Researcher: The surface our nanobody covers is a helix near the C-terminus of the target, an acyl-CoA thioesterase from Nocardiaceae, together with the neighbouring loops.

The target sequence is: MGKTYTCEIEVRWADFDQLGHVNNVKYLEYAQEARIRFFSACLHEAFGRRESRMVIRKNEIEYLRPYDDLTEPLYIDIELTNIGRTSYTVRHRMHSAAGVVFAQAEAVMVNFDPRTGTSIPLSGGERAALLDYLVEESVN

The starting binder is: QVQLQESGGGLVQAGGSLRLSCVASGRLTDDVVTVWFRQAPGKERKFVAAILDERLDYAESVKGRFTISRDNAKNTVHLQMNSLKPEDTAVYYCHSLDFRRNQHYWGKGTQVTVSS

Structure prediction before any mutation:
């Protein structure tokens, strides 16, 4: 079974909309912050000195319950649900300390060479690091 | 289902060579990446080498000493280990991802022990 990376996101009062809930766009910002922390804490050694960059090809997000209580910390669990030839899929589960899930997002990250404008295969070292966090194996 | 089996481990003196094999027990498609890892007692699993089509990748610690290769049938991947050092002592595992099936396979590991 793969590992889960979890971090706490600082939600600000200014992030709430007129309805008293976190603005839906802010969840994507939180997801991005979680991915940056995940990369720094777990992946940077494997991906560090490379000239390629991981870019987002696709984002999907489901808003499941409103987050409306600033006194409750917001956590994001990061797991991988797929590792492809040039890409991997990051699942973000945004939840309370009690496990109430507010939103869930998936981002498809692509190993991209900005000099050629093309995707390139993940290296063996990158695959090795990603495999530690893979929690689902696709079935056709 | 497909299972991977490593072989070729054993005890060898420093400076010696071993050749590991990773054999699939069933059919893999022609679109597979295979990665060798190693794990020393009490340590985290570490990347050793990978093969995808013509692309070969090696950990810095083994470059120039280890060579990964695949046979024509693509059911067997080899790791030729030359100039072995005591720090190469570990259990060696292979992992394969079959991209057409999106299926992951792991071997059980084979022990390599390098004495000084």
């Amino acid at each position: 079974m793969g590992k889960t990376y979890t971090c706490e996101i600082e939600v600000r009062w200014a992030d709430f909309d007129q309805l008293g809930h976190v603005n839906n766009v802010k969840y994507l910002e939180y997801a991005q912050e979680a991915r940056i922390r995940f990369f720094s804490a777990c992946l940077h050694e494997a991906f560090g000195r490379r000239e390629s960059r991981m870019v987002i090809r696709k984002n999907e997000i489901e808003y499941l319950r409103p987050y409306d209580d600033l006194t409750e910390p917001l956590y994001i669990d990061i797991e991988l649900t797929n590792i492809g030839r040039t890409s991997y899929t990051v699942r973000h589960r945004m939840h309370s300390a009690a496990g109430v899930v507010f939103a869930q997002a998936e981002a498809v990250m692509v190993n991209f060479d900005p000099r050629t404008g093309t995707s390139i295969p993940l290296s063996g070292g990158e695959r090795a690091a990603l495999l530690d966090y893979l929690v689902e194996e696709s079935v056709n | 289902q497909v299972q991977l089996q490593e072989s070729g481990g054993g005890l060898v003196q420093a400076g010696g060579s071993l050749r590991l094999s990773c054999v699939a027990s069933g059919r893999l498609t022609d679109d597979v990446v295979t990665v060798w890892f190693r794990q020393a007692p009490g340590k985290e699993r570490k990347f050793v080498a990978a093969i995808l089509d013509e692309r070969l990748d090696y950990a810095e610690s083994v470059k120039g000493r280890f060579t990964i290769s695949r046979d024509n049938a693509k059911n067997t991947v080899h790791l030729q280990m030359n100039s072995l050092k005591p720090e190469d002592t570990a259990v060696y595992y292979c992992h394969s991802l079959d991209f057409r099936r999106n299926q992951h396979y792991w071997g059980k590991g084979t022990q390599v022990t390098v004495s000084s």

Numbering is sequential along each chain, with no antibody scheme. What holds them together?

Modeller: Every structure and outcome here is a computed prediction, plausible but untested by experiment. The binder's Phe37, Phe47 and His95 cover the target's helix, and its Arg45 pairs with target Asp132. Binder Asp31 and Asp53 form salt bridges with target Arg85.

Researcher: Taking that binder as the baseline, how do methionine in place of Arg55 and arginine in place of Gln103 alter the interaction?

Modeller: They are predicted to enhance it, so this candidate becomes the baseline. In CDR2, Met55 rests on the target's Pro121 as arginine did, without the charge. In CDR3, Arg103 hydrogen-bonds to target Asn140, where glutamine had no lasting contact. Binder Asp57 loses its packing against target Ser123. Either mutation could be responsible for the gain.

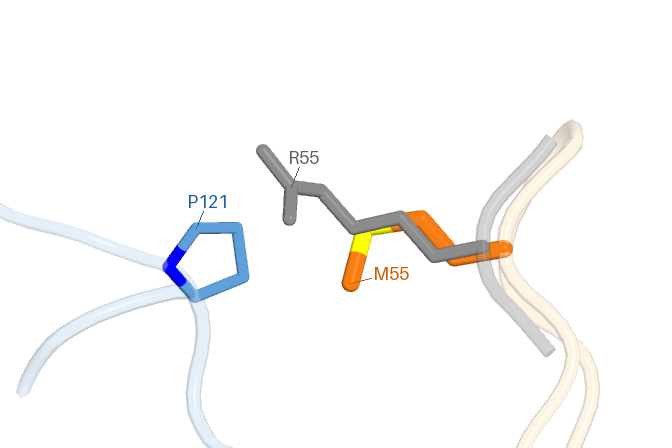
Methionine in place of Arg55 beside target Pro121, with the old side chain gray, the new one orange and target residues blue. Each close-up shows one of several predicted models, with close polar atoms joined by dashes; a bond that most other predictions lack is treated as absent in the text.

Researcher: True or false: binding changes little with alanine in place of Leu52, phenylalanine in place of Leu97, glutamine in place of Phe99 and glycine in place of Asn102.

Modeller: False; predicted binding deteriorates sharply, and the binder has no reliable placement. In the baseline, Leu52 and Phe99 both lie against the target's Arg85, Leu97 grazes target Ile83, and Asn102 hydrogen-bonds to target Asn82. Removing so much support at once may be the problem.

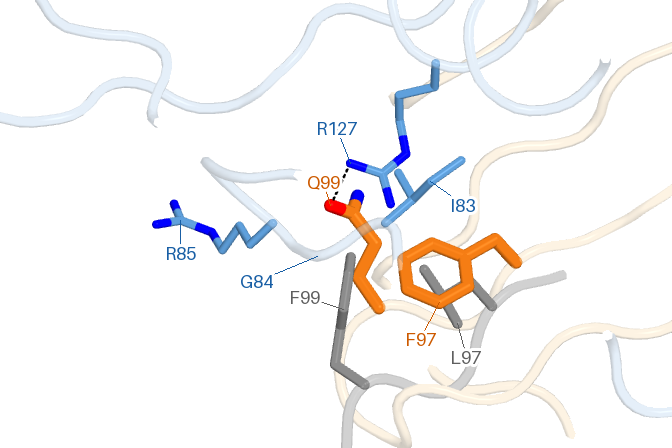
Glutamine in place of Phe99 and phenylalanine in place of Leu97, with target Ile83, Arg85 and Arg127.

Researcher: Can threonine in place of Leu52 and valine in place of Asp57 out-bind the baseline?

Modeller: No, the prediction falls far short, with no trustworthy pose. Besides shortening the side chain against target Arg85, this candidate removes Asp57's hydrogen bond to the backbone of target Gly124. An aspartate suits the exposed amides at the start of a helix, and valine cannot accept such bonds.

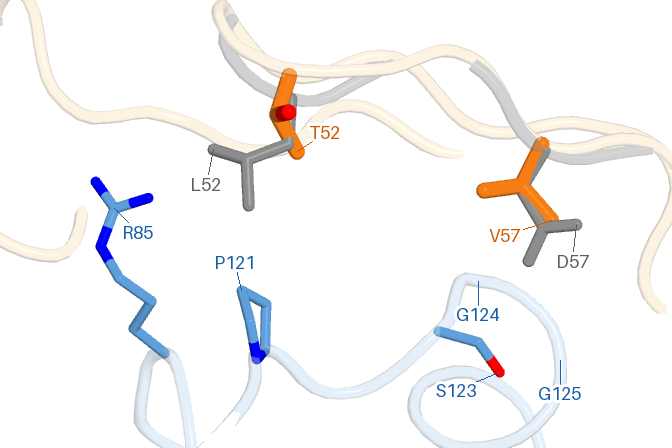
Valine in place of Asp57 and threonine in place of Leu52, laid onto the baseline pose near target Arg85 and Gly124.

Researcher: What is the effect of glutamate in place of Val33 and tyrosine in place of each of Phe99, Asn102 and Arg103?

Modeller: The modelled interaction is greatly diminished, and the pose is uncertain. Val33 and Phe99 previously touched the target's Arg127, while Asn102 and Arg103 supplied hydrogen bonds. Glutamate might seem a natural partner for arginine, but with CDR3 changed so heavily it cannot be judged separately.

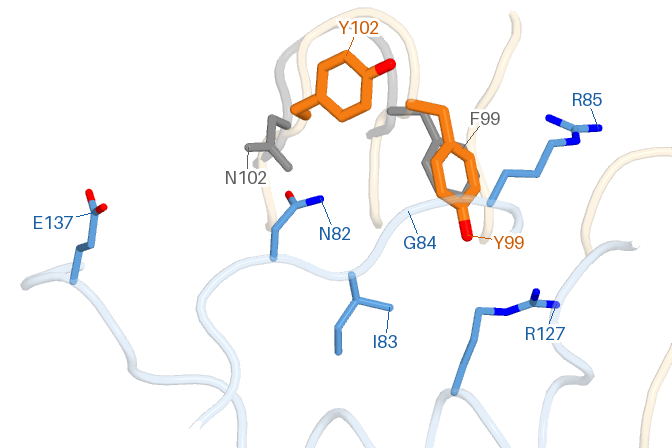
Tyrosine in place of Phe99 and Asn102, with target Asn82, Arg85 and Arg127.

Researcher: True or false: little changes with tyrosine in place of Asp31, isoleucine in place of Val35, lysine in place of Asp53 and glycine in place of Asn102.

Modeller: False; expected binding is far weaker, with no dependable pose. Both aspartates that paired with the target's Arg85 are gone, and lysine could repel it. That probably matters more than altering Val35, which only brushed target Arg127, though Asn102's hydrogen-bonding side chain goes too.

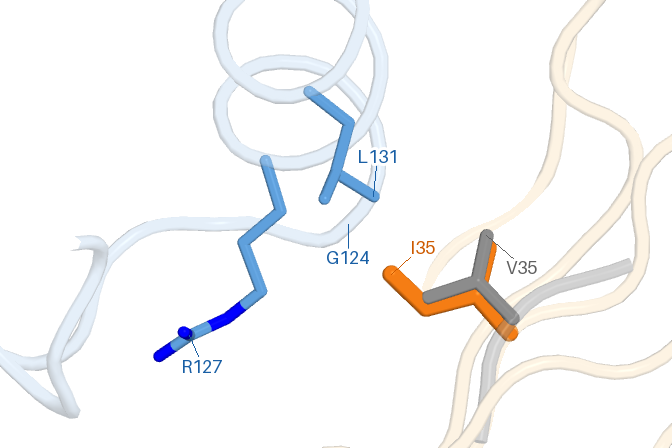
Isoleucine in place of Val35, with target Gly124, Arg127 and Leu131.

Researcher: Can tyrosine in place of His104 beat the baseline on its own?

Modeller: No, it is predicted to bind far less well. This CDR3 histidine sat against the target's Leu134. Tyrosine keeps that contact, reaches target Leu131 and hydrogen-bonds to the backbone of target Ile83, but binder Asn102 loses its bond to target Asn82. The larger ring may disturb the loop; added contacts need not mean a better design.

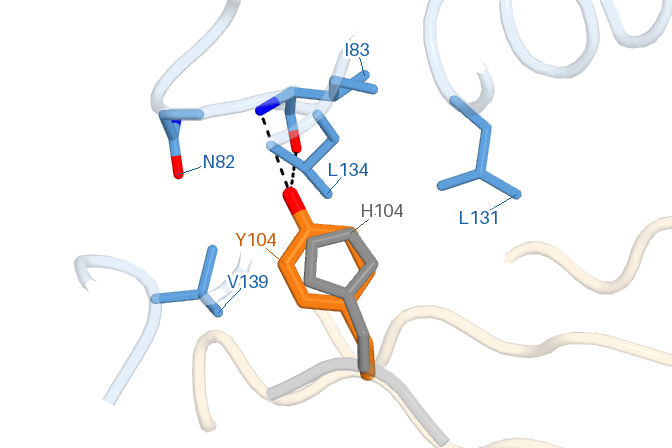
Tyrosine in place of His104, with target Ile83, Leu131 and Leu134.

Researcher: How do isoleucine in place of Asn102 and asparagine in place of Arg103 affect the interaction?

Modeller: They diminish it greatly in the prediction. The hydrogen bonds to the target's Asn82 and Asn140 disappear. Instead, Ile102 leans on target Val139, Asn103 skims Glu137 and Ser138, and binder His104 meets Glu137. Packing against the target's tail seems a poor exchange for those bonds.

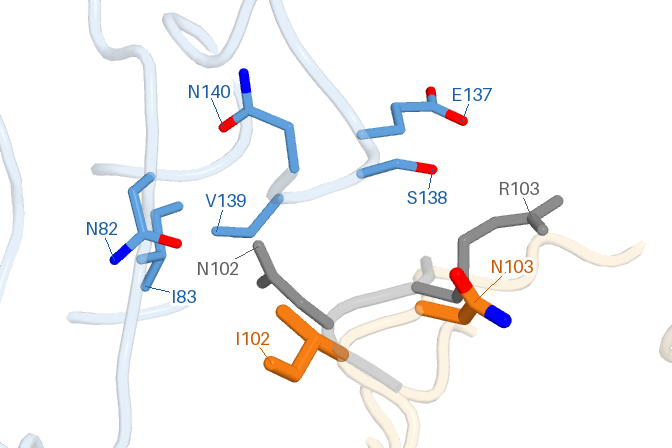
Isoleucine in place of Asn102 and asparagine in place of Arg103, with target Asn82, Val139 and Asn140.

Researcher: True or false: binding hardly moves with serine in place of Thr29, aspartate in place of Glu54, arginine in place of Met55 and glutamine in place of Arg103.

Modeller: False; computed binding deteriorates. Binder positions 29 and 54 have no stable target contact before or after. Arg55 still meets target Pro121, but Gln103 loses the bond to target Asn140. Those two mutations undo the earlier gain, which is the likeliest explanation.

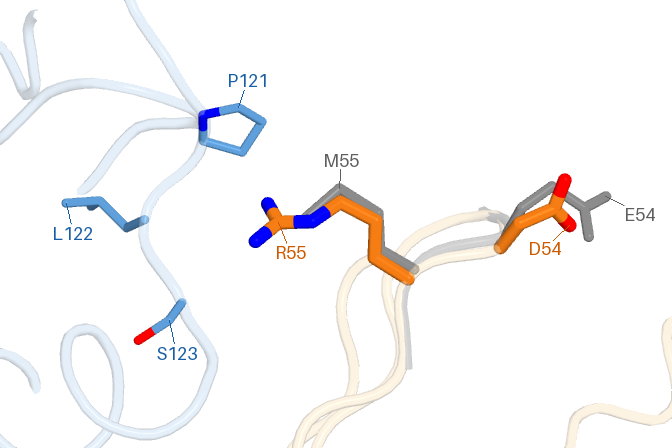
Arginine in place of Met55 and aspartate in place of Glu54, with target Pro121, Leu122 and Ser123.

Researcher: Can leucine in place of Val35 out-bind the baseline?

Modeller: Yes, it is predicted to, and it becomes the new baseline. This CDR1 valine hardly reached the target's Arg127, whereas leucine settles against both Arg127 and Ala128. Its extra carbon probably fills a gap against the helix.

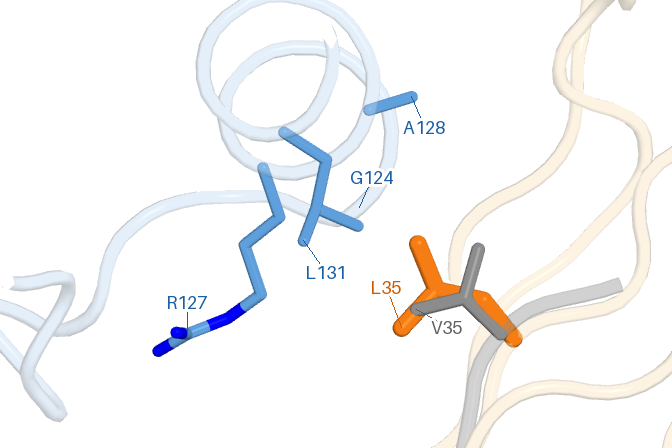
Leucine in place of Val35, with target Arg127 and Ala128.

Researcher: What does phenylalanine in place of Leu52 do to the interaction?

Modeller: The predicted interaction is much diminished. The ring keeps leucine's contact with the target's Arg85 and adds target Pro121, but binder Asp53 loses its salt bridge to Arg85. The extra bulk may push that charge pair apart.

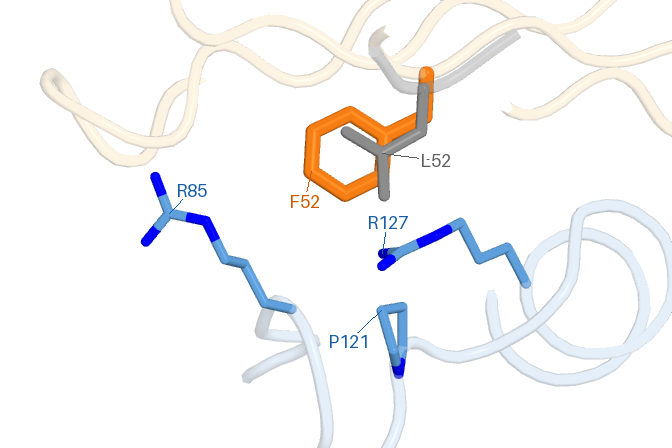
Phenylalanine in place of Leu52, with target Arg85, Pro121 and Arg127.

Researcher: True or false: little changes with tyrosine in place of Leu52, glutamate in place of Asp53, isoleucine in place of Asp57 and threonine in place of Leu97.

Modeller: False; modelled binding deteriorates severely, and no convincing pose emerges. Leu52 and Asp53 engaged the target's Arg85, and Leu97 made only glancing contacts. Isoleucine also cannot reproduce Asp57's backbone bonds to target Gly124 and Gly125, so there are several possible causes.

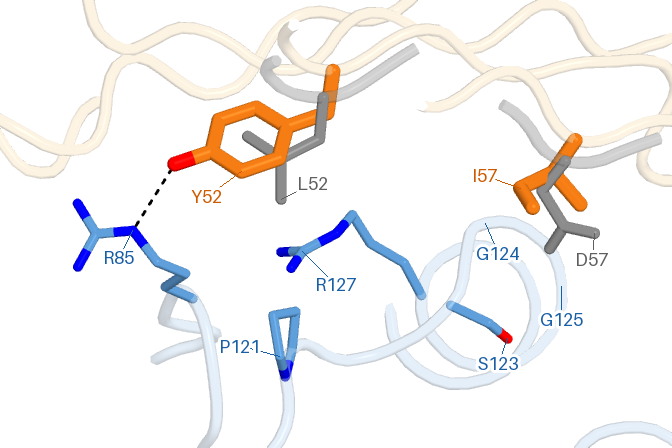
Isoleucine in place of Asp57 and tyrosine in place of Leu52, with target Arg85, Gly124 and Gly125.

Researcher: Can a candidate with glutamate in place of Asp31, glycine in place of Ala50, isoleucine in place of Leu97 and tyrosine in place of Phe99 bind better?

Modeller: No, it falls well short in the prediction. Glu31 keeps the charge but loses the salt bridge to target Arg85, suggesting that length matters. Tyr99 stays on target Gly84 and Arg85 and hydrogen-bonds to Arg127. Gly50 and Ile97 give up faint contacts, while binder Leu35 comes off the helix and His104 leaves target Leu134. These conservative mutations together seem to unsettle the fit.

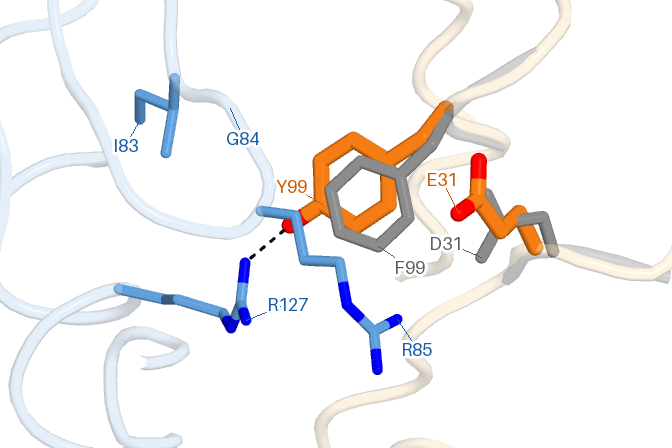
Tyrosine in place of Phe99 and glutamate in place of Asp31, with target Gly84, Arg85 and Arg127.

Researcher: How does proline in place of Ala50 alter things?

Modeller: The expected interaction is drastically diminished, leaving the binder's position unresolved. Alanine only grazed the target's Gly124, so that contact explains little. Proline restricts the backbone and lacks an amide hydrogen, which may distort the base of CDR2.

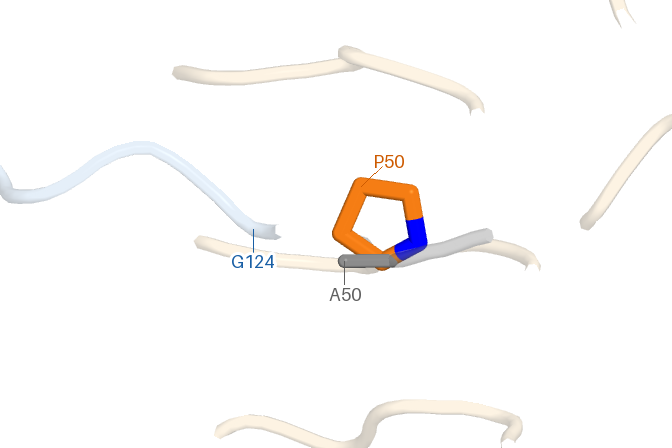
Proline in place of Ala50, with target Gly124.

Researcher: True or false: phenylalanine in place of Leu97, alone, changes binding very little.

Modeller: False; predicted binding deteriorates. Leucine lightly touched the target's Ile83 and Arg127, and the ring only brushes Ile83. Binder Asn102 also loses its bond to target Asn82, so the bulk may shift CDR3 without adding useful packing.

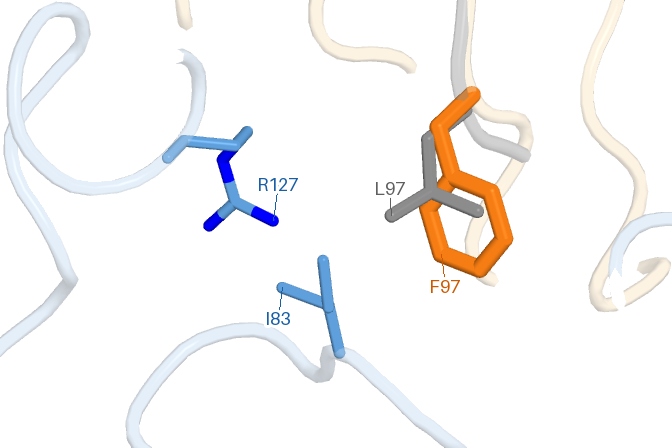
Phenylalanine in place of Leu97, with target Ile83 and Arg127.

Researcher: Can tyrosine in place of both Asp31 and Asp53, methionine in place of Ala50 and phenylalanine in place of Leu52 out-bind the baseline?

Modeller: No, the candidate is predicted to be far weaker, without a credible pose. It removes both acidic partners of the target's Arg85, repeats the unfavorable Phe52 and puts a long side chain near target Gly124. Lost charge pairing and crowding could both contribute.

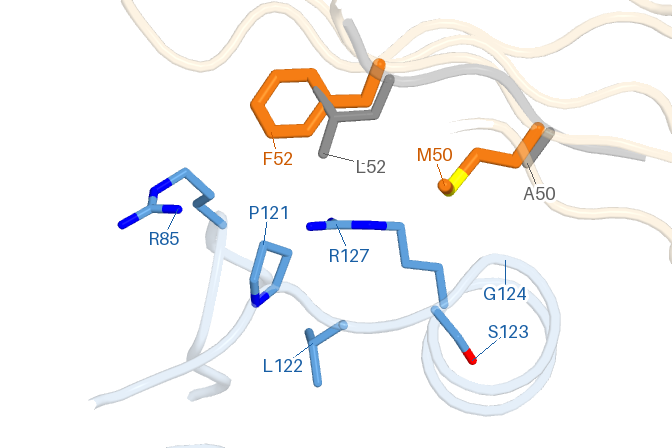
Methionine in place of Ala50 and phenylalanine in place of Leu52, with target Arg85, Pro121 and Gly124.

Researcher: What happens with isoleucine in place of Met55 and glycine in place of Arg103?

Modeller: The computed interaction is diminished. Isoleucine meets the target's Pro121 as methionine did. In this baseline Arg103 no longer holds a persistent target contact, and glycine makes none either. The contacts do not explain the decline.

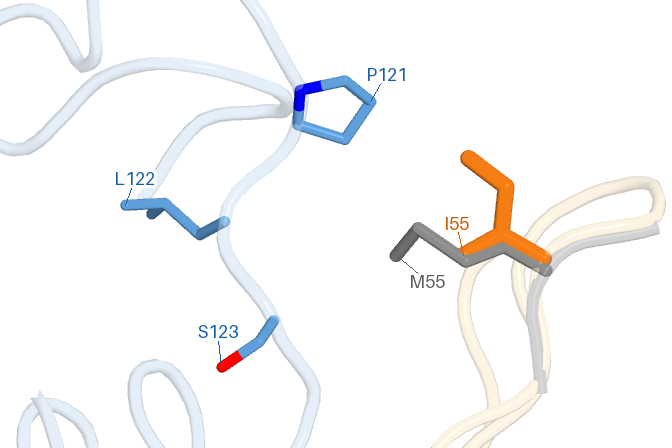
Isoleucine in place of Met55, with target Pro121, Leu122 and Ser123.

Researcher: True or false: binding barely changes with serine in place of Thr29, alanine in place of Val33, glycine in place of Ala50 and aspartate in place of Glu54.

Modeller: False; predicted binding improves, and this becomes the baseline. Ala33 retains valine's contact with the target's Arg127, while Ser29, Gly50 and Asp54 have no lasting contacts. Elsewhere, binder Leu35 gains target Gly124, Leu97 settles onto target Ile83, and Asp57 hydrogen-bonds to target Ser123, although Phe99 leaves Arg127. Smaller side chains may let the binder sit closer, but no single mutation can be credited.

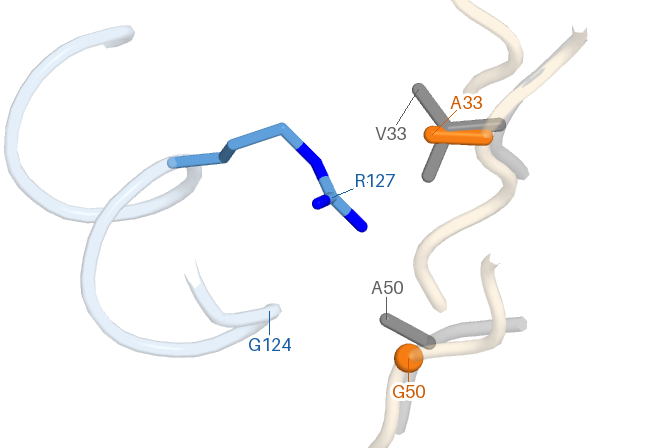
Alanine in place of Val33 and glycine in place of Ala50, with target Gly124 and Arg127.

Researcher: Can histidine in place of Leu52 and serine in place of His104 improve on that?

Modeller: No, modelled binding falls far short. His52 hydrogen-bonds to the target's Arg85 and Arg127, where leucine made nonpolar contact, and Ser104 loses target Leu134. Binder Leu97 shifts from target Ile83 to Arg127, and Asn102 lets go of target Asn82. The new bonds apparently cannot make up for these losses.

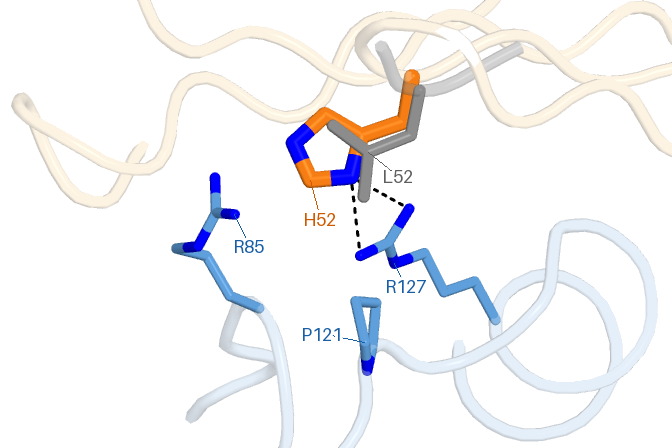
Histidine in place of Leu52, with target Arg85, Pro121 and Arg127.

Researcher: Which design comes out best overall?

Modeller: The one that carries Ser29, Ala33, Leu35, Gly50, Asp54, Met55 and Arg103. It is predicted to bind far better than the start, with a confidently modelled interface.

Its sequence is: QVQLQESGGGLVQAGGSLRLSCVASGRLSDDVATLWFRQAPGKERKFVAGILDDMLDYAESVKGRFTISRDNAKNTVHLQMNSLKPEDTAVYYCHSLDFRRNRHYWGKGTQVTVSS

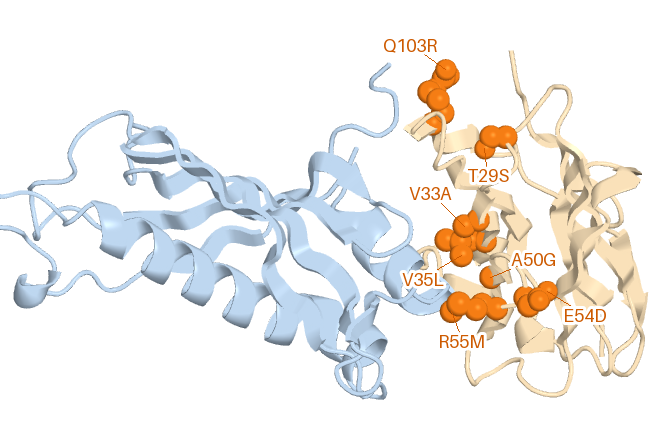
The whole final complex, with the target pale blue, the binder pale orange and side chains that differ from the start as orange spheres.

Researcher: So what does this target want from a binder?

Modeller: The predictions favor nonpolar cover for its helix: binder Leu35 against target Gly124, Arg127 and Ala128, alongside Phe37, Phe47, His95 and Trp106, with Arg45 pairing with target Asp132. Of these, only position 35 is varied here.

Around the target's Arg85, they favor short acids at binder positions 31 and 53, with Leu52 and Phe99 packed against it. Binder Asp57 bonds to the start of the helix, and Met55 covers target Pro121. In CDR3, Leu97, Asn102 and His104 meet the target's Ile83, Asn82 and Leu134 respectively. Small residues at binder positions 33 and 50 are favored as part of a combination.

The clearest things to avoid, each predicted to weaken binding on its own, are proline at 50, phenylalanine at 52 or 97, and tyrosine at 104. The predictions also discourage trading existing salt bridges and hydrogen bonds for extra contact.